Biochemist: The target is a cell division protein from Campylobacter.

Its sequence is: MKDEISMDELSYEVSILLEAALFYAGVKKEKLAKATEIYIENIDEILSNSNVQGVDEVIAVIDFMKKNYTEIFK

The starting minibinder is: QNIHHLSESIRRFVLFFELLAKRIMRRLRRGEGGVEDLIRLLREFASEVISRVDESDLDEEDKEFVKRMVRSILREIDELLRRQRRRQQ

Predicted structure:
């Protein structure tokens, strides 16, 4: 039973952490759900030709969003 | 109109599924190992998303959209795995 991971808890934690990162990057609170969709849609374009790893992966995609999706930011 | 209207629980599962899938695909495209446990987890999430979508009160068009998306992603990962196995022989 130790190797059973709650999928609900895992998905919740990842979701709120990504939304928090987007919020502190400047995304309007009412746009957070939309911002996660935009984040996903842009991962391949931004990261496919890059060697960034770890937190820099997230930073790279969010930096792209700041330049290209200004309407969802404060 | 899009997956934005999904229940919060289904939306979170879909989000995690997509993030994990893109991580796996990127490793496979680069020829990197260490994906077996991630693929097992992805298949568990895929099964759970499909089950929750089937049990939901979404209309049939939305159910089919989500299920096609999940299955399409799994097919792409299977293709990338086949490519990796050929390179290792």
């Amino acid at each position: 039973m130790k190797d059973e991971i709650s999928m609900d808890e895992l998905s919740y934690e990842v979701s709120i952490l990504l939304e928090a990162a987007l919020f502190y990057a400047g995304v309007k609170k009412e746009k957070l759900a939309k911002a996660t969709e935009i984040y996903i849609e842009n991962i391949d374009e931004i990261l496919s030709n890059s060697n960034v790893q770890g937190v820099d992966e997230v930073i790279a995609v969010i930096d792209f969003m700041k330049k290209n999706y200004t309407e969802i930011f404060k | 109109q899009n997956i934005h209207h999904l229940s919060e629980s289904i939306r979170r599962f879909v989000l995690f599924f997509e993030l994990l899938a893109k991580r796996i695909m990127r490793r496979l495209r680069r020829g990197e190992g260490g994906v077996e446990d991630l693929i097992r987890l992805l298949r568990e999430f895929a099964s759970e998303v499909i089950s929750r979508v089937d049990e939901s009160d979404l209309d049939e068009e939305d159910k089919e959209f989500v299920k096609r998306m999940v299955r399409s992603i799994l097919r792409e990962i299977d293709e990338l795995l086949r490519r990796q196995r050929r390179r290792q022989q």

Structural biologist: All structures and outcomes here are computed rather than measured, with effects on binding inferred by scoring predicted interfaces.

Biochemist: What does L15V do in the first round?

Structural biologist: It is superior by the score and becomes the running best. Leu15, on the binder's first helix, touches the target's Ser15, Leu18, Thr36 and Ile40, while valine keeps only Thr36 and Ile40. Valine may fit that spot more comfortably, though the contacts alone don't explain the gain.

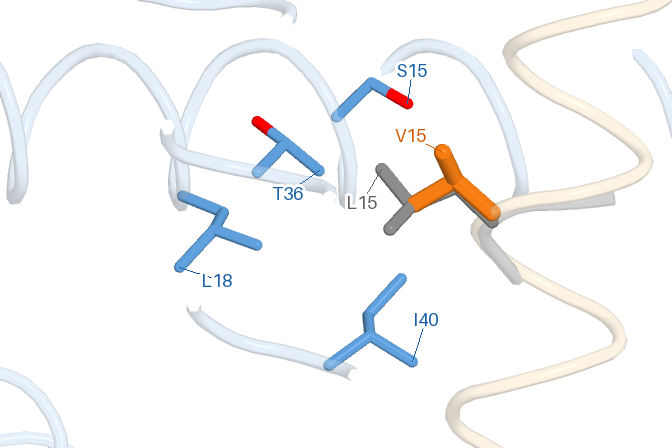
L15V near target Ser15, Leu18, Thr36 and Ile40, with the old side chain gray, the new one orange and target residues blue. Here and below, any dashes link polar atoms that lie close in one sampled model; the discussion ignores those that don't recur across predictions.

Biochemist: What about adding N2S, R12H and F13L?

Structural biologist: By the score this design is superior, so all three join L15V in the running best. In the binder's opening loop, Ser2 gains a hydrogen bond to target Glu37. His12 keeps arginine's contacts with target Ser11, Tyr12 and Ser15, adding a hydrogen bond to Ser15. Leu13 retains target Met7 but gives up Asp8 and Ser11. The new hydrogen bonds may help, but no change can be credited individually.

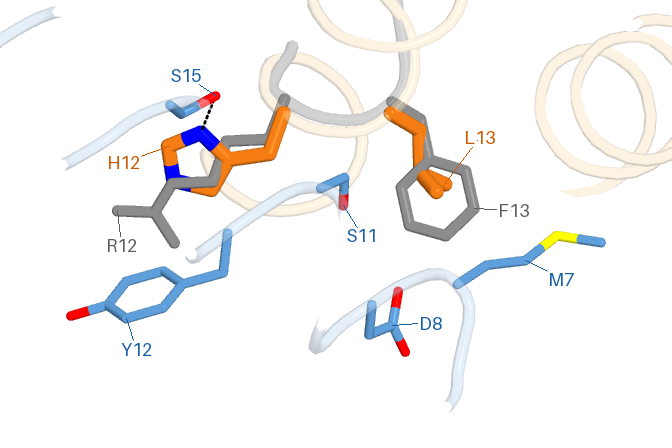
R12H and F13L with target Met7, Asp8, Ser11, Tyr12 and Ser15.

Biochemist: And M25K, further along the first helix?

Structural biologist: It scores about level, leaving the running best in place. Methionine has no stable target contact, and lysine only grazes target Asp44, probably too loosely for their opposite charges to matter.

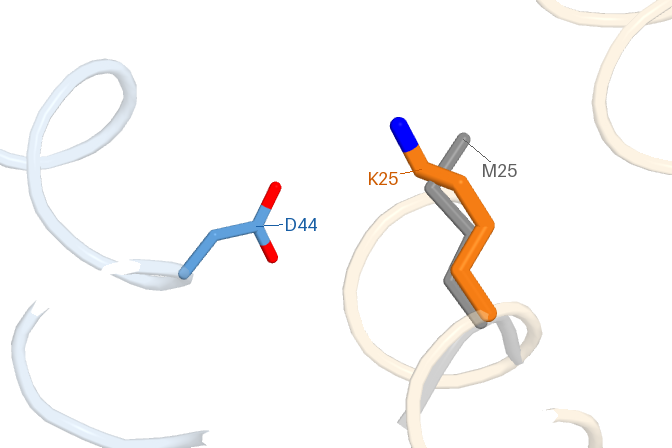
M25K beside target Asp44.

Biochemist: How do L41F and E48Y in the second helix fare with L80V in the third?

Structural biologist: They roughly tie with the running best and aren't kept. Phe41 newly reaches target Met7. Tyr48 keeps glutamate's contact with Met7, adds target Glu4 and hydrogen-bonds to Asp8, while binder position 80 stays off the interface. Losses elsewhere, including binder Arg29's salt bridge to target Asp44, may offset the gains.

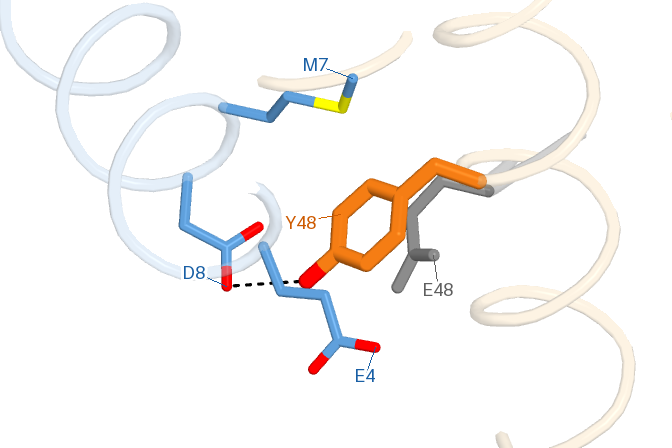
E48Y with target Glu4, Met7 and Asp8.

Biochemist: What happens with Q1K, L13H and V15S?

Structural biologist: That design is far inferior by the score. Binder Lys1 merely brushes target Glu37, and His13 keeps target Met7 while adding a hydrogen bond to Asp8. The new serine hardly reaches target Thr36 and Ile40, where valine sits snugly. Losing nonpolar packing is a plausible cause, though the changes aren't separated.

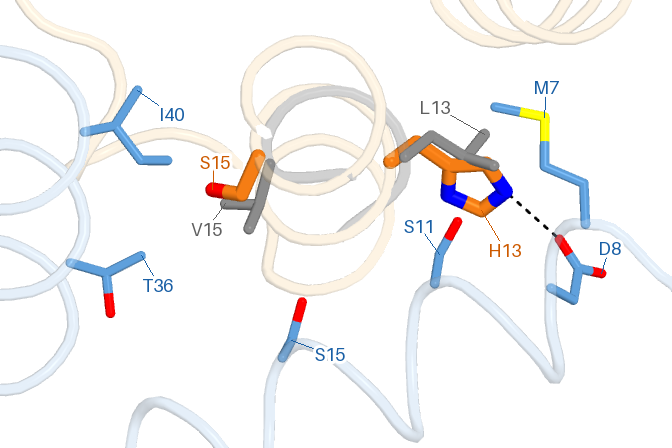
L13H and V15S with target Met7, Asp8, Thr36 and Ile40.

Biochemist: And E44Q alone?

Structural biologist: The score is essentially unchanged, and the change is dropped. Either side chain on the second helix just skims target Met7, so the charge here seems unimportant.

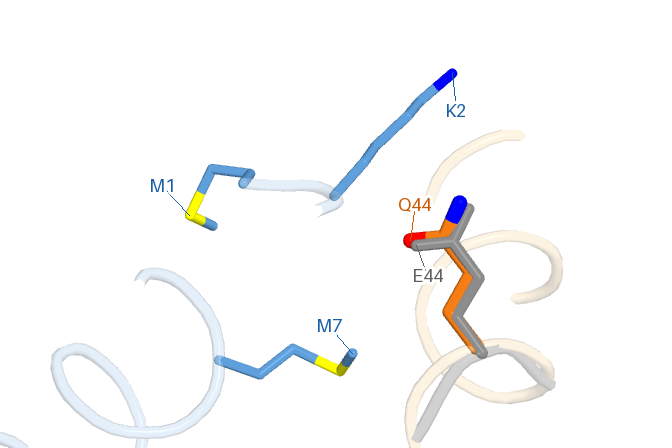
E44Q near target Met1, Lys2 and Met7.

Biochemist: What about F45A, next door?

Structural biologist: It comes out about even, so Phe45 stays. The ring lies against target Met7 and Leu10, whereas alanine reaches only Met7. Binder Phe16 and Glu44 also settle against Met7, perhaps compensating.

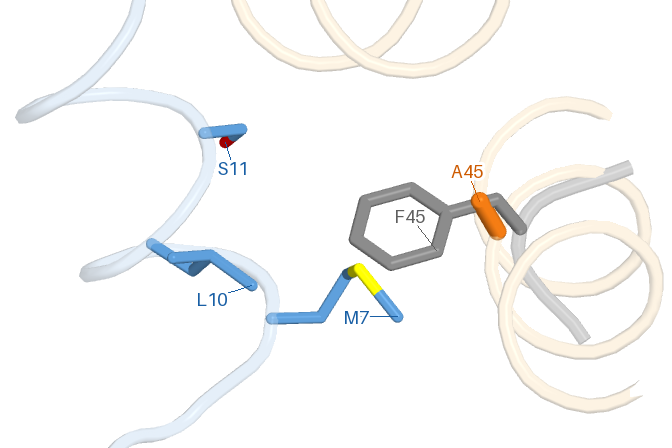
F45A with target Met7, Leu10 and Ser11.

Biochemist: Suppose R11K, E44Q and F45L come together.

Structural biologist: The result is inferior by the score. Binder Arg11 forms a salt bridge with target Glu19 and rests on Ala33; lysine loses both despite keeping the charge. Gln44 and Leu45 touch target Met7, but position 45 lets go of Leu10. Since E44Q and F45A are each tolerated, I suspect lysine's shorter reach, though this round doesn't isolate it.

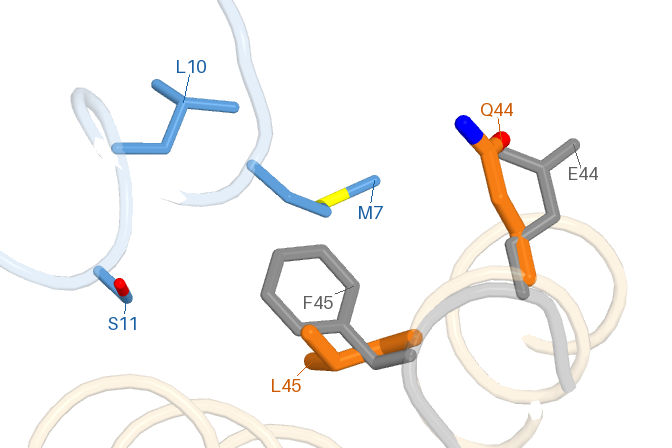
F45L and E44Q with target Met7, Leu10 and Ser11.

Biochemist: How does the round with L13V, E44P and R52H go?

Structural biologist: By the score, it is inferior to the running best. Val13 loses leucine's contact with target Met7, and Pro44 has no lasting target contact. His52 replaces arginine's salt bridge to target Asp8 with a hydrogen bond and packing. Either loss could matter, as could proline's tendency to disrupt a helix.

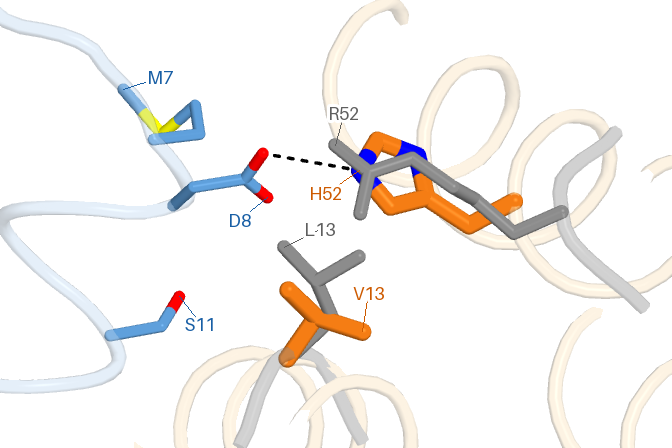
L13V and R52H with target Met7, Asp8 and Ser11.

Biochemist: And I3L, in the opening loop?

Structural biologist: The score hardly moves, and Ile3 remains. Both side chains only graze target Glu37, so their branching probably matters little.

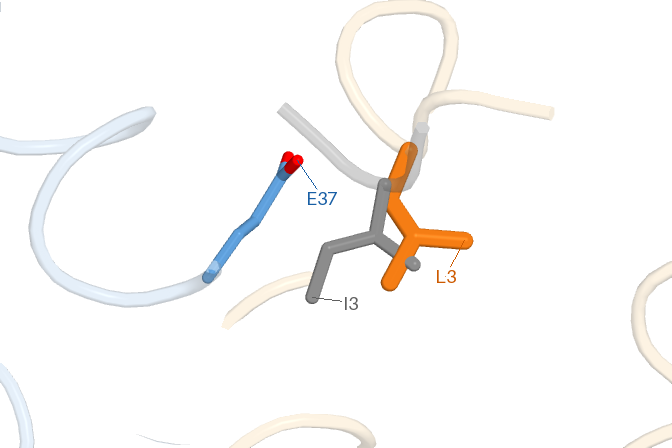
I3L beside target Glu37.

Biochemist: What comes of H4Y, L13K and E44Q?

Structural biologist: This combination is inferior by the score. Binder position 4 trades a faint touch on target Glu37 for packing against Ala33, and Gln44 skims target Glu4. Lys13 keeps target Met7 and gains a salt bridge to Asp8, while binder Arg29 loses its bridge to target Asp44. The cause is unclear, but a new charge pair evidently guarantees no improvement.

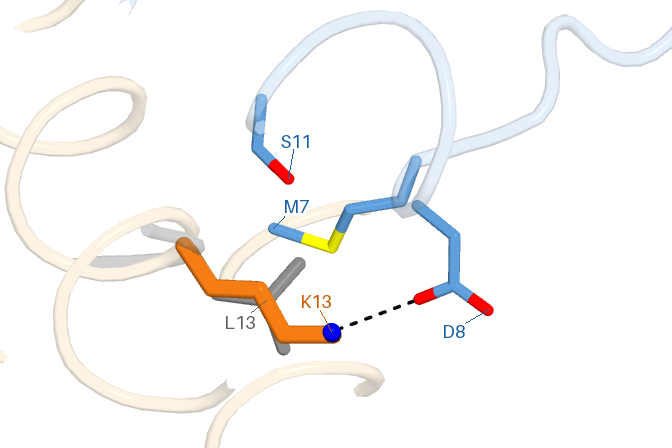
L13K with target Met7, Asp8 and Ser11.

Biochemist: What does L13M do by itself?

Structural biologist: Methionine is inferior to leucine by the score. Leucine rests against target Met7, whereas methionine only brushes Met7, Asp8 and Ser11. Binder Arg29's bridge to target Asp44 also disappears. Both side chains are nonpolar, so leucine's shape and lower flexibility may be what suits this spot.

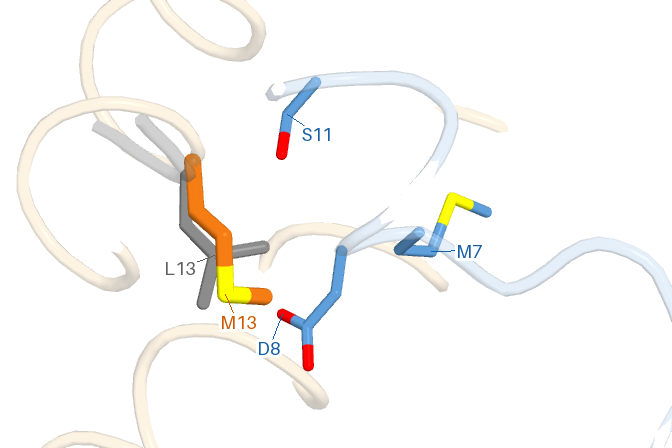
L13M with target Met7, Asp8 and Ser11.

Biochemist: And L19I, on the first helix?

Structural biologist: It proves inferior by the score. Binder Leu19 spans target Tyr39 and Ile40, but isoleucine holds only Ile40. Branching closer to the backbone seems to put the tyrosine out of reach.

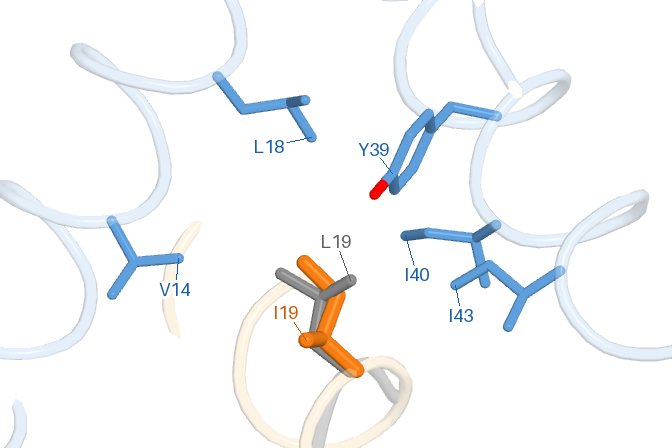
L19I among target Val14, Leu18, Tyr39, Ile40 and Ile43.

Biochemist: How about R11E, E18K and R52H?

Structural biologist: By the score, they are far inferior. No reliable binding arrangement is predicted, so the new contacts are unknown. In the running best, Arg11 and Arg52 pair with target Glu19 and Asp8, and Glu18 leans on target Ile40. Removing both arginines and placing an acid near Glu19 plausibly spoils the charge match.

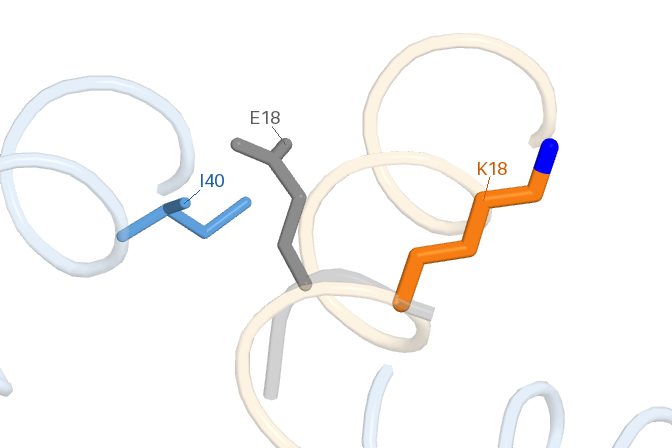
E18K beside target Ile40.

Biochemist: What is the effect of F16E?

Structural biologist: This single change is far inferior by the score. Phe16, on the binder's first helix, covers target Leu10, Ser11 and Val14. Glutamate loses Leu10 and brings a charge onto a largely nonpolar patch, where shedding its water is probably costly.

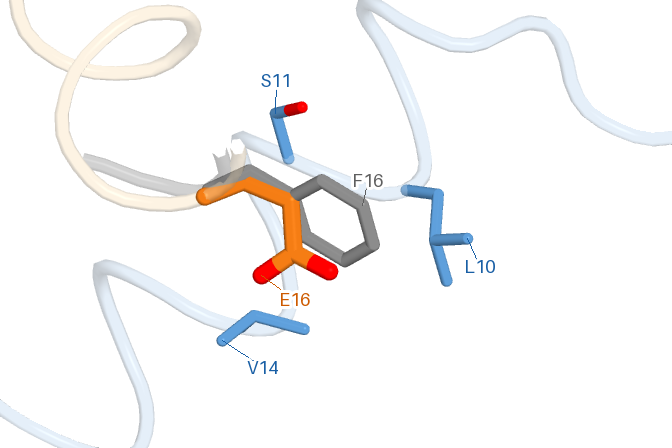
F16E with target Leu10, Ser11 and Val14.

Biochemist: And V15W?

Structural biologist: It is about on a par with the running best, so valine stays. Tryptophan keeps target Thr36 and Ile40 and extends to Ser15, Glu19 and Ala33. However, binder Arg11 loses its salt bridge to Glu19, and binder His12 its hydrogen bond to Ser15. The extra packing may be cancelled by the lost polar contacts.

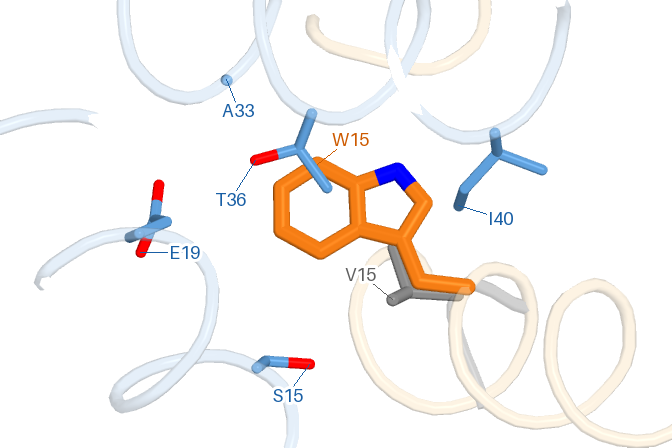
V15W with target Ser15, Glu19, Ala33, Thr36 and Ile40.

Biochemist: What about I3M, L13V and L19E?

Structural biologist: The variant is far inferior by the score, and the prediction can't place it on the target with confidence. In the running best, Ile3 grazes target Glu37, Leu13 meets target Met7, and Leu19 covers target Tyr39 and Ile40. A charge against that hydrophobic pair is a likely culprit, but the other changes may contribute.

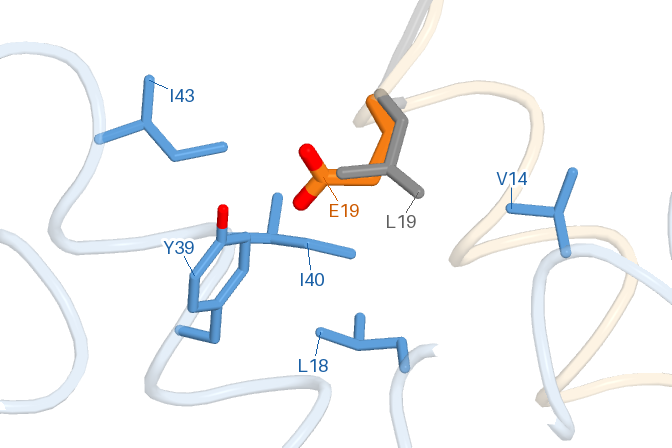
L19E laid onto the earlier design's pose, with target Val14, Leu18, Tyr39, Ile40 and Ile43.

Biochemist: Which design is best overall?

Structural biologist: The one carrying N2S, R12H, F13L and L15V. It is superior to the start by the score, and its interface is confidently predicted.

Its sequence is: QSIHHLSESIRHLVVFFELLAKRIMRRLRRGEGGVEDLIRLLREFASEVISRVDESDLDEEDKEFVKRMVRSILREIDELLRRQRRRQQ

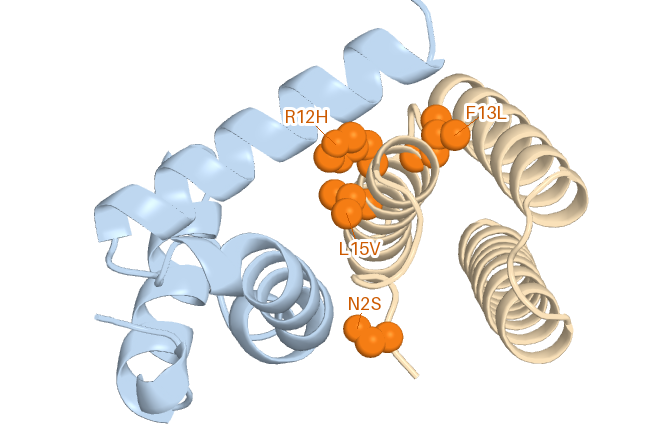
The whole final complex, with the target pale blue, the binder pale orange and side chains that differ from the start as orange spheres.

Biochemist: So what does this target want from a binder?

Structural biologist: The predictions favor a first helix with a well-fitted nonpolar face: Leu13 on target Met7, Val15 on target Thr36 and Ile40, Phe16 on target Leu10 and Val14, and Leu19 on target Tyr39 and Ile40. Shape matters at 13 and 19, where even similar side chains do worse, while 15 also accepts tryptophan.

Around that face, the favored design meets the target's acids with positive charges: binder Arg11 with Glu19, Lys22 and Arg29 with Asp44, Arg23 and Arg26 with Glu57, and Arg52 with Asp8. Binder Ser2 and His12 add hydrogen bonds to target Glu37 and Ser15. None of these polar residues is changed alone, so their individual worth is uncertain.

Binder positions 3, 25, 44 and 45 tolerate the single changes tried, without gain. The predictions argue against glutamate at 16 and, less directly, against polar replacements at 13, 15 and 19, proline in the second helix, and giving up the arginines at 11 and 52.